# Mutations in a nanobody designed against a lactose-specific EIIA component

The target is the lactose-specific EIIA component of an Enterococcaceae phosphotransferase system, which couples sugar uptake to phosphorylation. The site is a helical surface mixing hydrophobic side chains with serines and glutamates.

Target sequence: MSIEEISFNLISLGGESFSVMMEALDYSEKGDIKKQQELMNEAEKLMNKAHNFQTKLLTNEAQGNKNEINVLLIHAQDTLMNTILAATLIKKMCRMNERLLKLEGEE

Starting nanobody, 114 residues: QVQLVETGGGLVQPGGSLRLSCTASGFSSKIHTATWYRQAPGKQRELVAVIIVDLGSINYTDSVRGRFTISRDNTKNMVYLQMNSLKPEDTAVYYCNVNHSDSWGQGTQVTVSS

Co-folded model of the target and the binder:
Amino acid sequence: MSIEEISFNLISLGGESFSVMMEALDYSEKGDIKKQQELMNEAEKLMNKAHNFQTKLLTNEAQGNKNEINVLLIHAQDTLMNTILAATLIKKMCRMNERLLKLEGEE
Amino acid sequence: QVQLVETGGGLVQPGGSLRLSCTASGFSSKIHTATWYRQAPGKQRELVAVIIVDLGSINYTDSVRGRFTISRDNTKNMVYLQMNSLKPEDTAVYYCNVNHSDSWGQGTQVTVSS
Repeated sequence: MSIEEISFNLISLGGESFSVMMEALDYSEKGDIKKQQELMNEAEKLMNKAHNFQTKLLTNEAQGNKNEINVLLIHAQDTLMNTILAATLIKKMCRMNERLLKLEGEE
Repeated sequence: QVQLVETGGGLVQPGGSLRLSCTASGFSSKIHTATWYRQAPGKQRELVAVIIVDLGSINYTDSVRGRFTISRDNTKNMVYLQMNSLKPEDTAVYYCNVNHSDSWGQGTQVTVSS
């Protein structure tokens, strides 16, 4: 599998995971915890698939092969890091939304 | 289940243009990613272009960068591939996908020949 193929898959799977988590946050704002949890689980499966492609880069270098660094590979790494950060932040935001909805219901 | 219908292929001379369309239906969430693939005879299906909705990012393989443009119409669940400056090596069956679904359409044939 070429570096271009690995990079493209990292971008597409990592990016989809990010977009799915954004939808989960929308449902969290509406108080639909079931849908929010379903979408966060789907995002985790997508991230696991993306991680497998990241592992291929590491395996390639461990076998003595140099990964060519280009703009697409760099973008693949930034997409992956952005998605990891988003997972952490969105989980916290979902917890905050639960507290906000409880307080609003007490009015 | 996801259903994908590709249209817009045809026979075109080198240097010509085509616009491919993809109608997507049967998914339960919004479109998160839209992807175009192509498969030349005797080759494996390869990624061509991807659009990631919430990141606002668009990415192309090197062989098509600057010549192809992926886009979508969210109001109609339509995905497009504008193909300019076509080369004989772009000859393939083109497929779309949304949200990395397991479903595939029939594809649309693009033939670039003098």

All structures and binding outcomes here are computed, with no experimental affinity measurements behind them. Numbering is sequential along each chain and follows no antibody scheme. Mutations always refer to the binder. Each design is built on and compared with the working design, the best so far, which is initially the starting nanobody.

## p.Thr33Val + p.Val50His + p.Asp54Leu

In CDR1, Thr33 hydrogen-bonds to target Glu16. In CDR2, Val50 rests on target Phe8 and Ser12, while Asp54 lies against target Phe18, Ser19 and Met22, hydrogen-bonding to the serine. The combination is predicted to improve binding and becomes the working design.

Val33 touches target Ser12 and Glu16, His50 additionally reaches target Ile11, and Leu54 keeps the aspartate's neighbours. Better nonpolar packing plausibly outweighs the lost hydrogen bonds, though this design cannot apportion the credit.

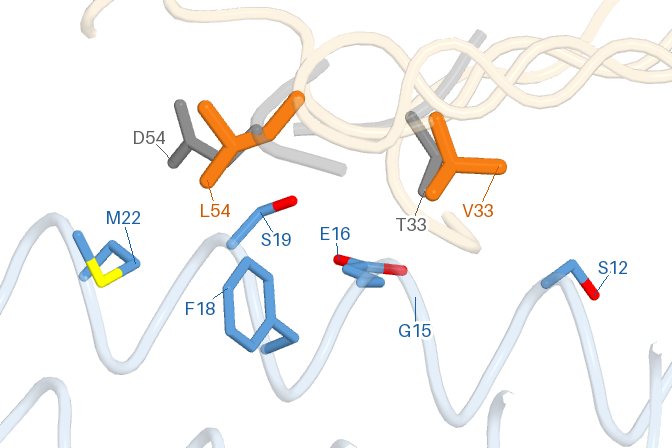
Mutations p.Asp54Leu and p.Thr33Val near target Ser12, Glu16, Phe18 and Met22, with old side chains gray, new ones orange and target residues blue. Only one of the repeated predictions is pictured each time, with dashes for its possible hydrogen bonds; a bond that most other predictions lack is treated as absent in the text.

## p.Leu54Ile + p.Asn99Thr

Leu54 covers target Phe18, Ser19 and Met22, and Asn99 in CDR3 touches target Glu16. Predicted affinity decreases sharply relative to the working design.

No reliable binding pose emerges. Both replacements branch next to the backbone and may strain their loops, but either could be responsible.

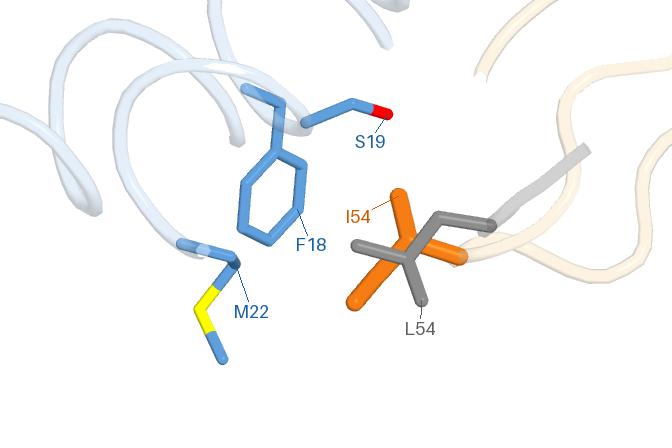
Mutation p.Leu54Ile beside target Phe18, Ser19 and Met22.

## p.Leu55Tyr

Leu55 in CDR2 leans on target Phe18. Tyrosine renders the modelled binder about as sticky as before and is not adopted.

The ring keeps that contact without finding another partner, suggesting room for larger side chains but little reward. Additional contacts from binder His32 bring no evident benefit.

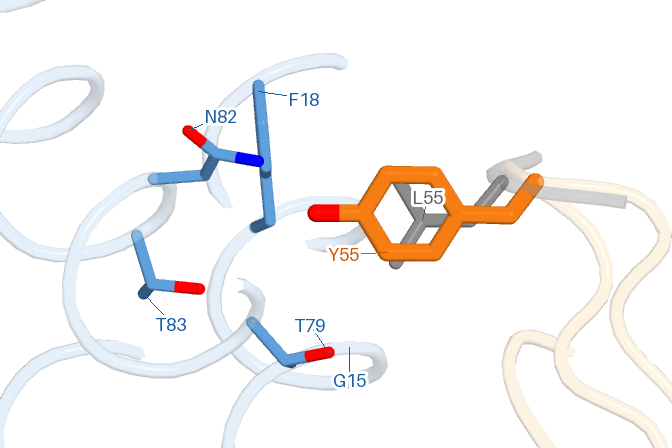
Mutation p.Leu55Tyr near target Gly15, Phe18 and Thr79.

## p.Leu55Met

The same leucine, in contact with target Phe18, becomes methionine. The mutation spares predicted affinity without improving it, so leucine stays.

Met55 reaches target Thr79 as well as Phe18. The position appears to accept differently shaped hydrophobic groups about equally.

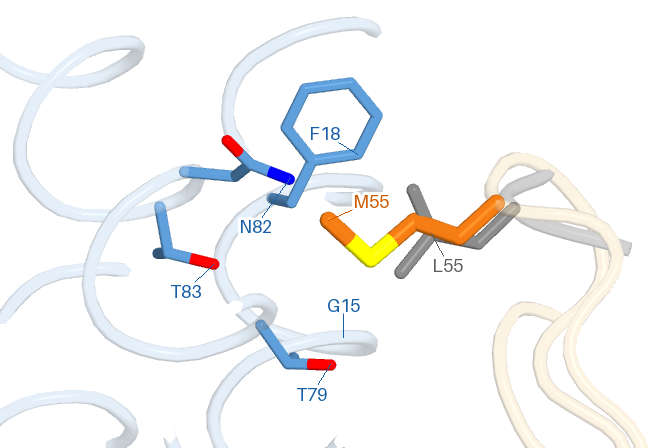
Mutation p.Leu55Met near target Phe18, Thr79 and Thr83.

## p.His50Val

His50, seated against target Phe8, Ile11 and Ser12, reverts to valine. Set against the working design, the variant comes out behind in computed affinity.

Valine no longer reaches target Ile11, and binder Ile52 loses touch with target Ser12. This isolated reversion supports a contribution from histidine, whose ring probably fills the space better.

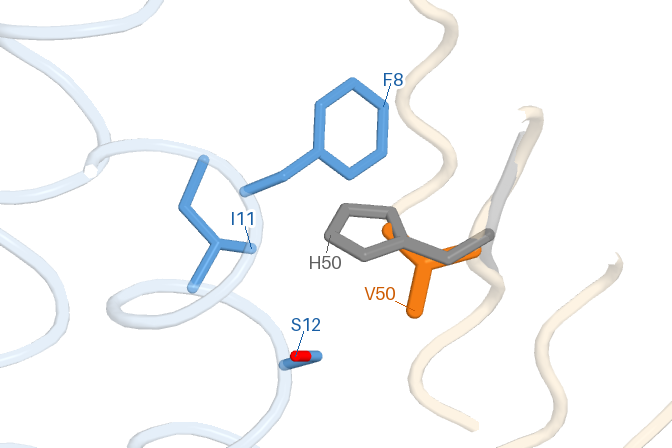
Mutation p.His50Val facing target Phe8, Ile11 and Ser12.

## p.Ser57Asp

Ser57 in CDR2 hydrogen-bonds to target His75. Aspartate improves predicted binding and is carried into the working design.

Asp57 preserves the hydrogen bond and also packs against the histidine. A carboxylate is a strong acceptor for an imidazole NH, which, with the added contact, may explain the gain.

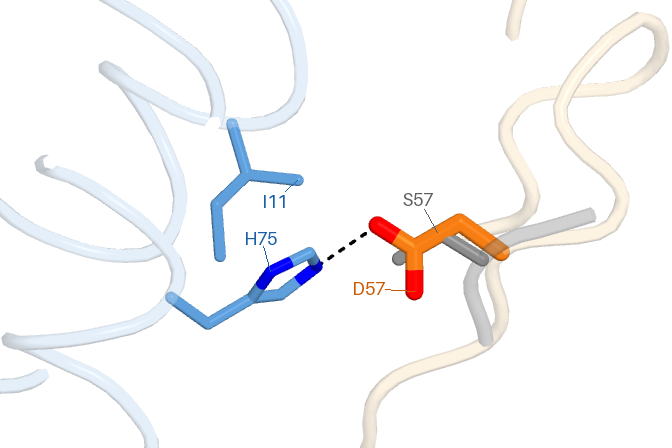
Mutation p.Ser57Asp near target Ile11 and His75.

## p.His32Asn + p.Val33His + p.His50Val

His32 in CDR1 touches target Ser19 and hydrogen-bonds to target Glu23. Val33 meets target Ser12 and Glu16, and His50 covers target Phe8, Ile11 and Ser12. Computed affinity decreases steeply.

The complex cannot be modelled with confidence. Val50 is already unfavorable alone, and a shorter residue 32 beside a bulkier residue 33 may compound the problem.

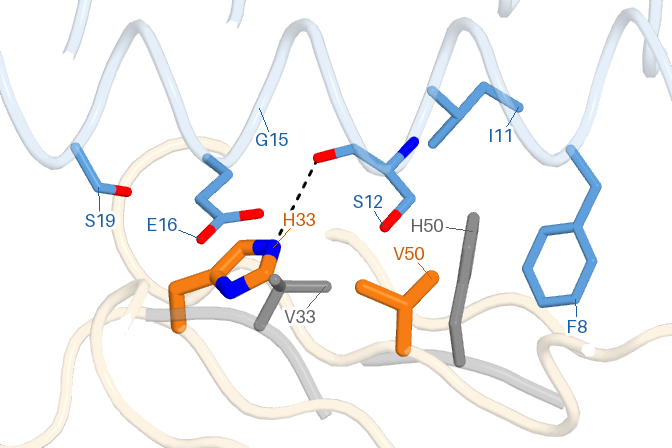
Mutations p.Val33His and p.His50Val near target Phe8, Ile11, Ser12 and Glu16.

## p.Ser28Thr + p.His50Val + p.His100Asn

Ser28 in CDR1 has no lasting target contact, whereas His50 sits on target Phe8, Ile11 and Ser12. His100 in CDR3 packs against target Ser12, Leu13 and Glu16, hydrogen-bonding to the serine and glutamate. These mutations render the binder less sticky in the prediction.

Thr28 remains uninvolved, and Asn100 keeps the hydrogen bonds but packs only against target Leu13. Val50 again misses target Ile11 and could account for the decline by itself.

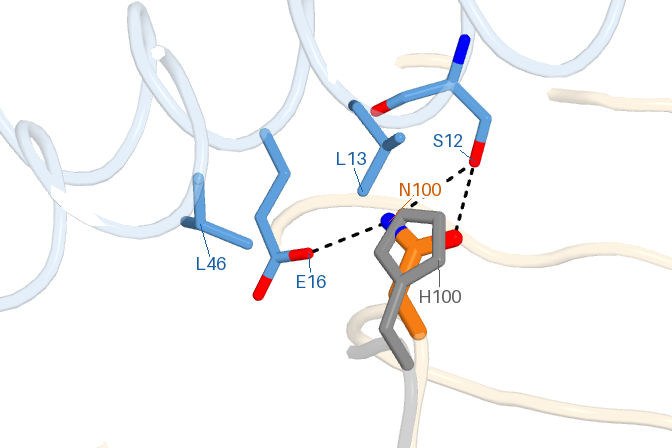
Mutation p.His100Asn near target Ser12, Leu13 and Glu16.

## p.His32Leu + p.His50Phe + p.His100Gln

His32 hydrogen-bonds to target Glu23, His50 adjoins target Phe8, Ile11 and Ser12, and His100 hydrogen-bonds to target Ser12 and Glu16. Replacing them together severely compromises predicted affinity.

No dependable pose remains to locate the cause. Leucine cannot supply the side-chain hydrogen bond, and phenylalanine is larger and less polar than histidine, but neither is tested alone.

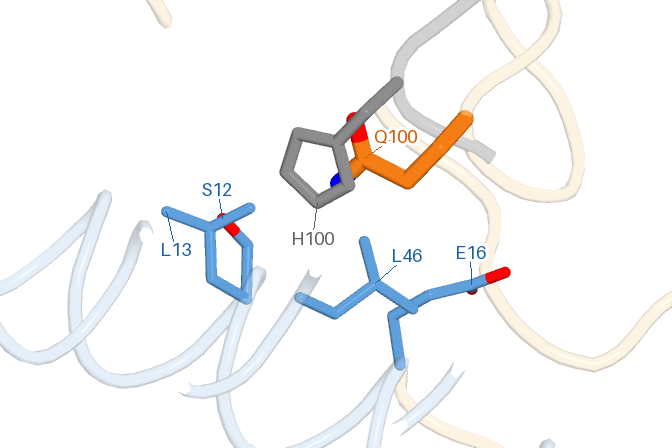
Mutation p.His100Gln beside target Ser12, Leu13 and Glu16.

## p.Leu54Asn + p.Asn99Asp + p.His100Val

Leu54 spans target Phe18, Ser19 and Met22, Asn99 touches target Glu16, and His100 hydrogen-bonds to target Ser12 and Glu16. The variant's modelled affinity comes out far behind.

Asn54 retains only target Ser19, Val100 forfeits the hydrogen bonds, and Asp99 places a negative charge beside target Glu16. Lost hydrophobic cover, lost polar pairing and repulsion could all contribute.

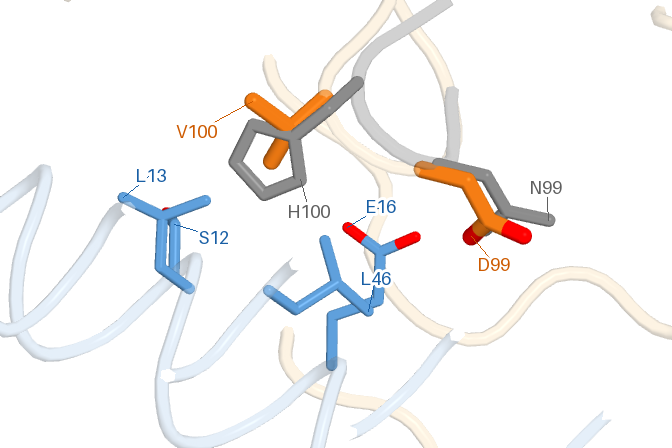
Mutations p.His100Val and p.Asn99Asp near target Ser12, Leu13 and Glu16.

## p.Lys30Ser + p.Val33Thr

Lys30 in CDR1 has no persistent partner in the working design, while Val33 touches target Ser12 and Glu16. The pair is predicted to impair binding.

Ser30 also lacks a partner. Thr33 regains its hydrogen bond to target Glu16 but leaves target Ser12, and binder His100 loses its own bond to that glutamate. The donors may compete, although removing a positive charge near an acidic surface could also matter.

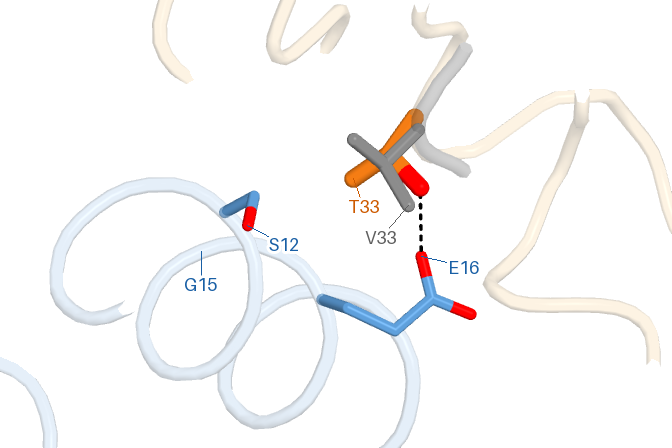
Mutation p.Val33Thr near target Ser12, Gly15 and Glu16.

## p.His50Lys

His50 lies against target Phe8, Ile11 and Ser12. With lysine in its place, predicted affinity decreases drastically.

The binder finds no convincing placement. A likely reason is the cost of burying a charged amine against a largely hydrophobic patch.

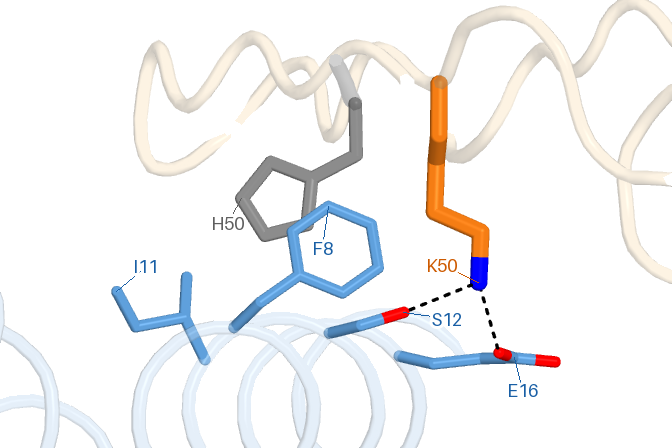
Mutation p.His50Lys near target Phe8, Ile11, Ser12 and Glu16.

## p.His32Arg + p.Leu55Tyr

His32 contacts target Ser19 and hydrogen-bonds to target Glu23, while Leu55 rests on target Phe18. The mutations render the modelled binder stickier, and both enter the working design.

Arg32 runs along target Glu16, Ser19 and Val20 and forms salt bridges with target Glu16, Glu23 and Glu42. Tyr55 simply keeps target Phe18. Because tyrosine alone made little difference earlier, the gain probably comes from the long, positive arginine complementing this acidic cluster.

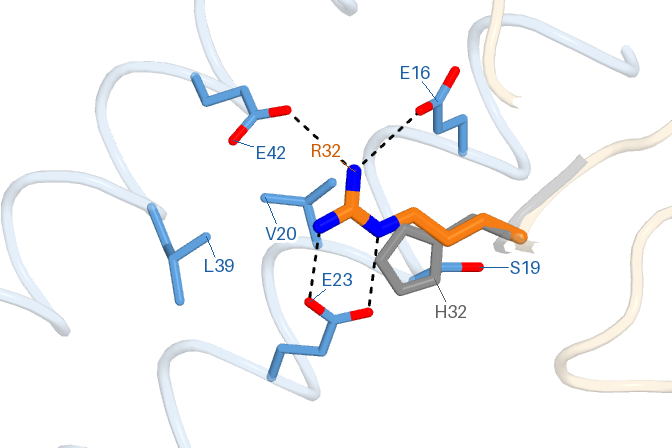
Mutation p.His32Arg among target Glu16, Ser19, Val20, Glu23 and Glu42.

## p.Asn59Tyr

Asn59 in CDR2 touches target Phe8 and Leu72. The mutation greatly compromises computed affinity.

Tyr59 keeps target Leu72 and hydrogen-bonds to target Glu4, but leaves target Phe8. Binder Val33, Leu47 and His50 also lose contacts, suggesting that the bulky ring disturbs the wider fit.

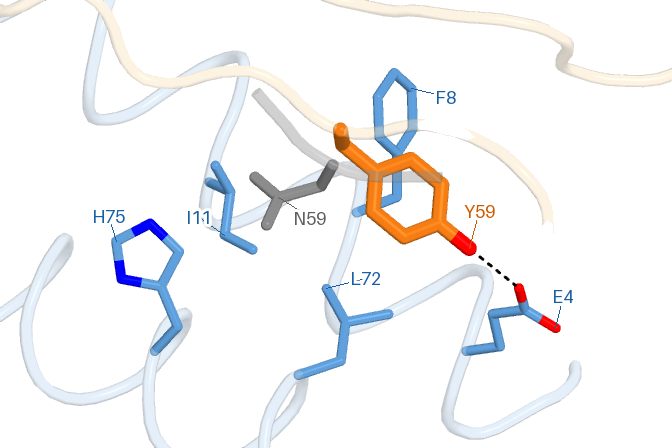
Mutation p.Asn59Tyr near target Glu4, Phe8 and Leu72.

## p.Arg32Met + p.His100Arg

Arg32 forms salt bridges with target Glu16, Glu23 and Glu42, and His100 hydrogen-bonds to target Ser12 and Glu16. In predicted affinity, this variant comes out far behind the working design.

Its pose is too uncertain to interpret. Methionine cannot form salt bridges, and arginine at position 100 does not compensate, perhaps because it fits the histidine's space poorly.

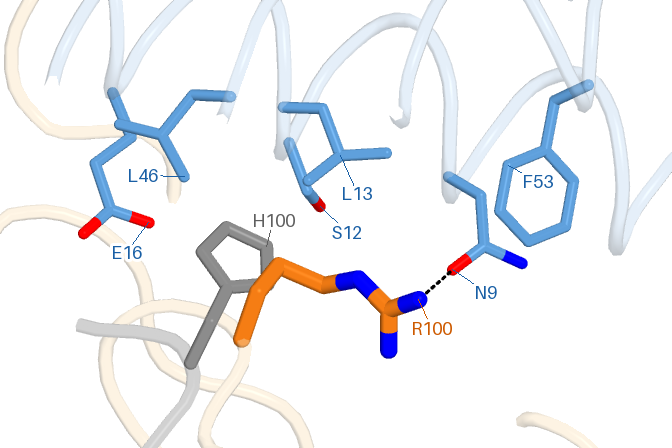
Mutation p.His100Arg near target Ser12, Leu13, Glu16 and Leu46.

## p.Val33Leu + p.Leu54Phe + p.Tyr55Phe

Val33 touches target Ser12 and Glu16, Leu54 covers target Phe18, Ser19 and Met22, and Tyr55 adjoins target Phe18. The combination impairs modelled binding.

Leu33 loses target Glu16 and Phe54 loses target Ser19, while Phe55 keeps its partner. Given the tolerance of position 55, the larger side chains at 33 and 54 are the likelier causes.

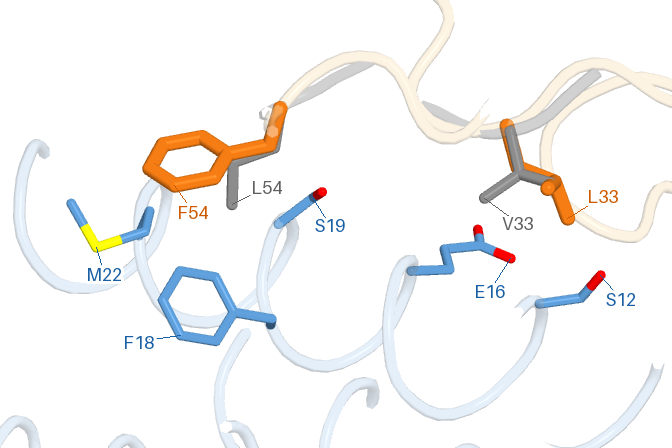
Mutations p.Leu54Phe and p.Val33Leu near target Ser12, Glu16, Phe18, Ser19 and Met22.

## p.Val33Glu + p.Leu54Phe + p.Asn59Val

Val33 borders target Ser12 and Glu16, Leu54 meets target Phe18, Ser19 and Met22, and Asn59 touches target Phe8 and Leu72. Expected affinity decreases substantially.

No trustworthy arrangement is obtained. Glu33 would probably repel target Glu16, but its effect cannot be separated from those of the other mutations.

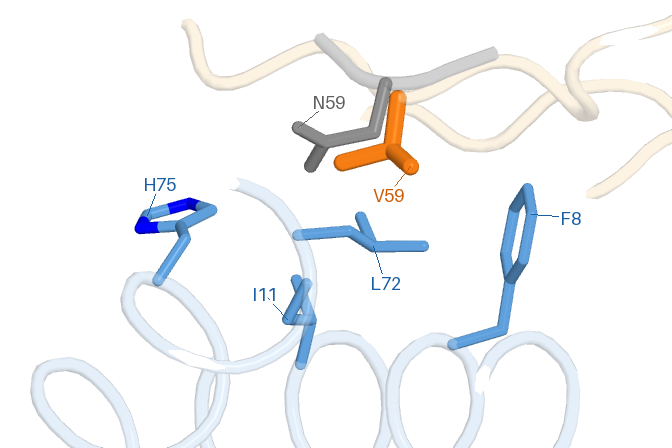
Mutation p.Asn59Val near target Phe8, Ile11, Leu72 and His75.

## p.His50Met

His50 packs against target Phe8, Ile11 and Ser12. Methionine leaves the binder less sticky, according to the prediction.

Met50 reaches the same residues, although binder Ile52 loses target Ser12, so the contacts explain little. Together with the valine and lysine results, this suggests a preference for histidine's compact, mostly uncharged ring.

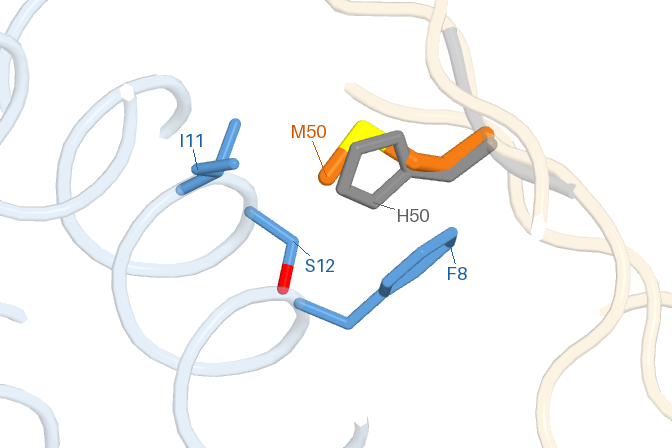
Mutation p.His50Met against target Phe8, Ile11 and Ser12.

## p.Arg32Ser + p.Val33Leu + p.Asn99Pro

Arg32 pairs with target Glu16, Glu23 and Glu42, Val33 touches target Ser12 and Glu16, and Asn99 also meets that glutamate. The mutations heavily compromise predicted affinity.

The binding orientation is unresolved. Serine cannot replace the salt bridges, leucine adds bulk and proline may distort CDR3, with their separate effects unknown.

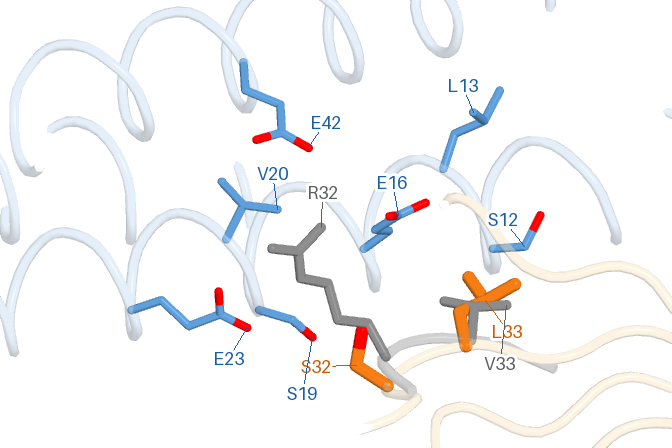
Mutations p.Arg32Ser and p.Val33Leu, laid onto the working design's pose, near target Ser12, Glu16, Glu23 and Glu42.

## The final design

The best design carries p.His32Arg + p.Thr33Val + p.Val50His + p.Asp54Leu + p.Leu55Tyr + p.Ser57Asp. Its interface is modelled with confidence, and it is predicted to bind far better than the starting nanobody.

Final sequence: QVQLVETGGGLVQPGGSLRLSCTASGFSSKIRVATWYRQAPGKQRELVAHIIVLYGDINYTDSVRGRFTISRDNTKNMVYLQMNSLKPEDTAVYYCNVNHSDSWGQGTQVTVSS

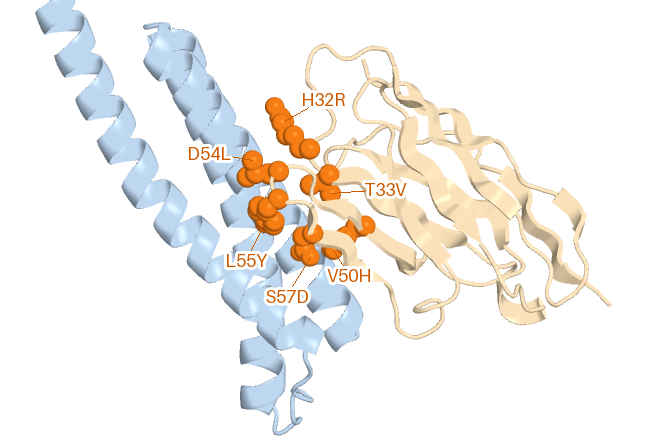
The whole final complex, with the target pale blue, the binder pale orange and side chains that differ from the start as orange spheres.

## What the predictions favor at this site

The predictions favor matching the binder's charge and shape to each patch. Arginine at 32 suits the cluster of target Glu16, Glu23 and Glu42, and aspartate at 57 suits target His75. Histidine at 50 fits target Phe8, Ile11 and Ser12 better than valine, methionine or lysine, while asparagine at 59 is much preferred to tyrosine.

Evidence from combined mutations is less decisive, but supports a small valine at 33, leucine at 54 over target Phe18 and Met22, neutral asparagine at 99, and histidine at 100 hydrogen-bonding to target Ser12 and Glu16. Binder Ile52 and framework Leu47 and Thr61 add packing but remain untested. Position 55 accepts leucine, methionine or tyrosine.

The changes to avoid are lysine at 50, acidic side chains beside target Glu16, removal of the positive charge at 32, and extra bulk at 33, 54 or 59.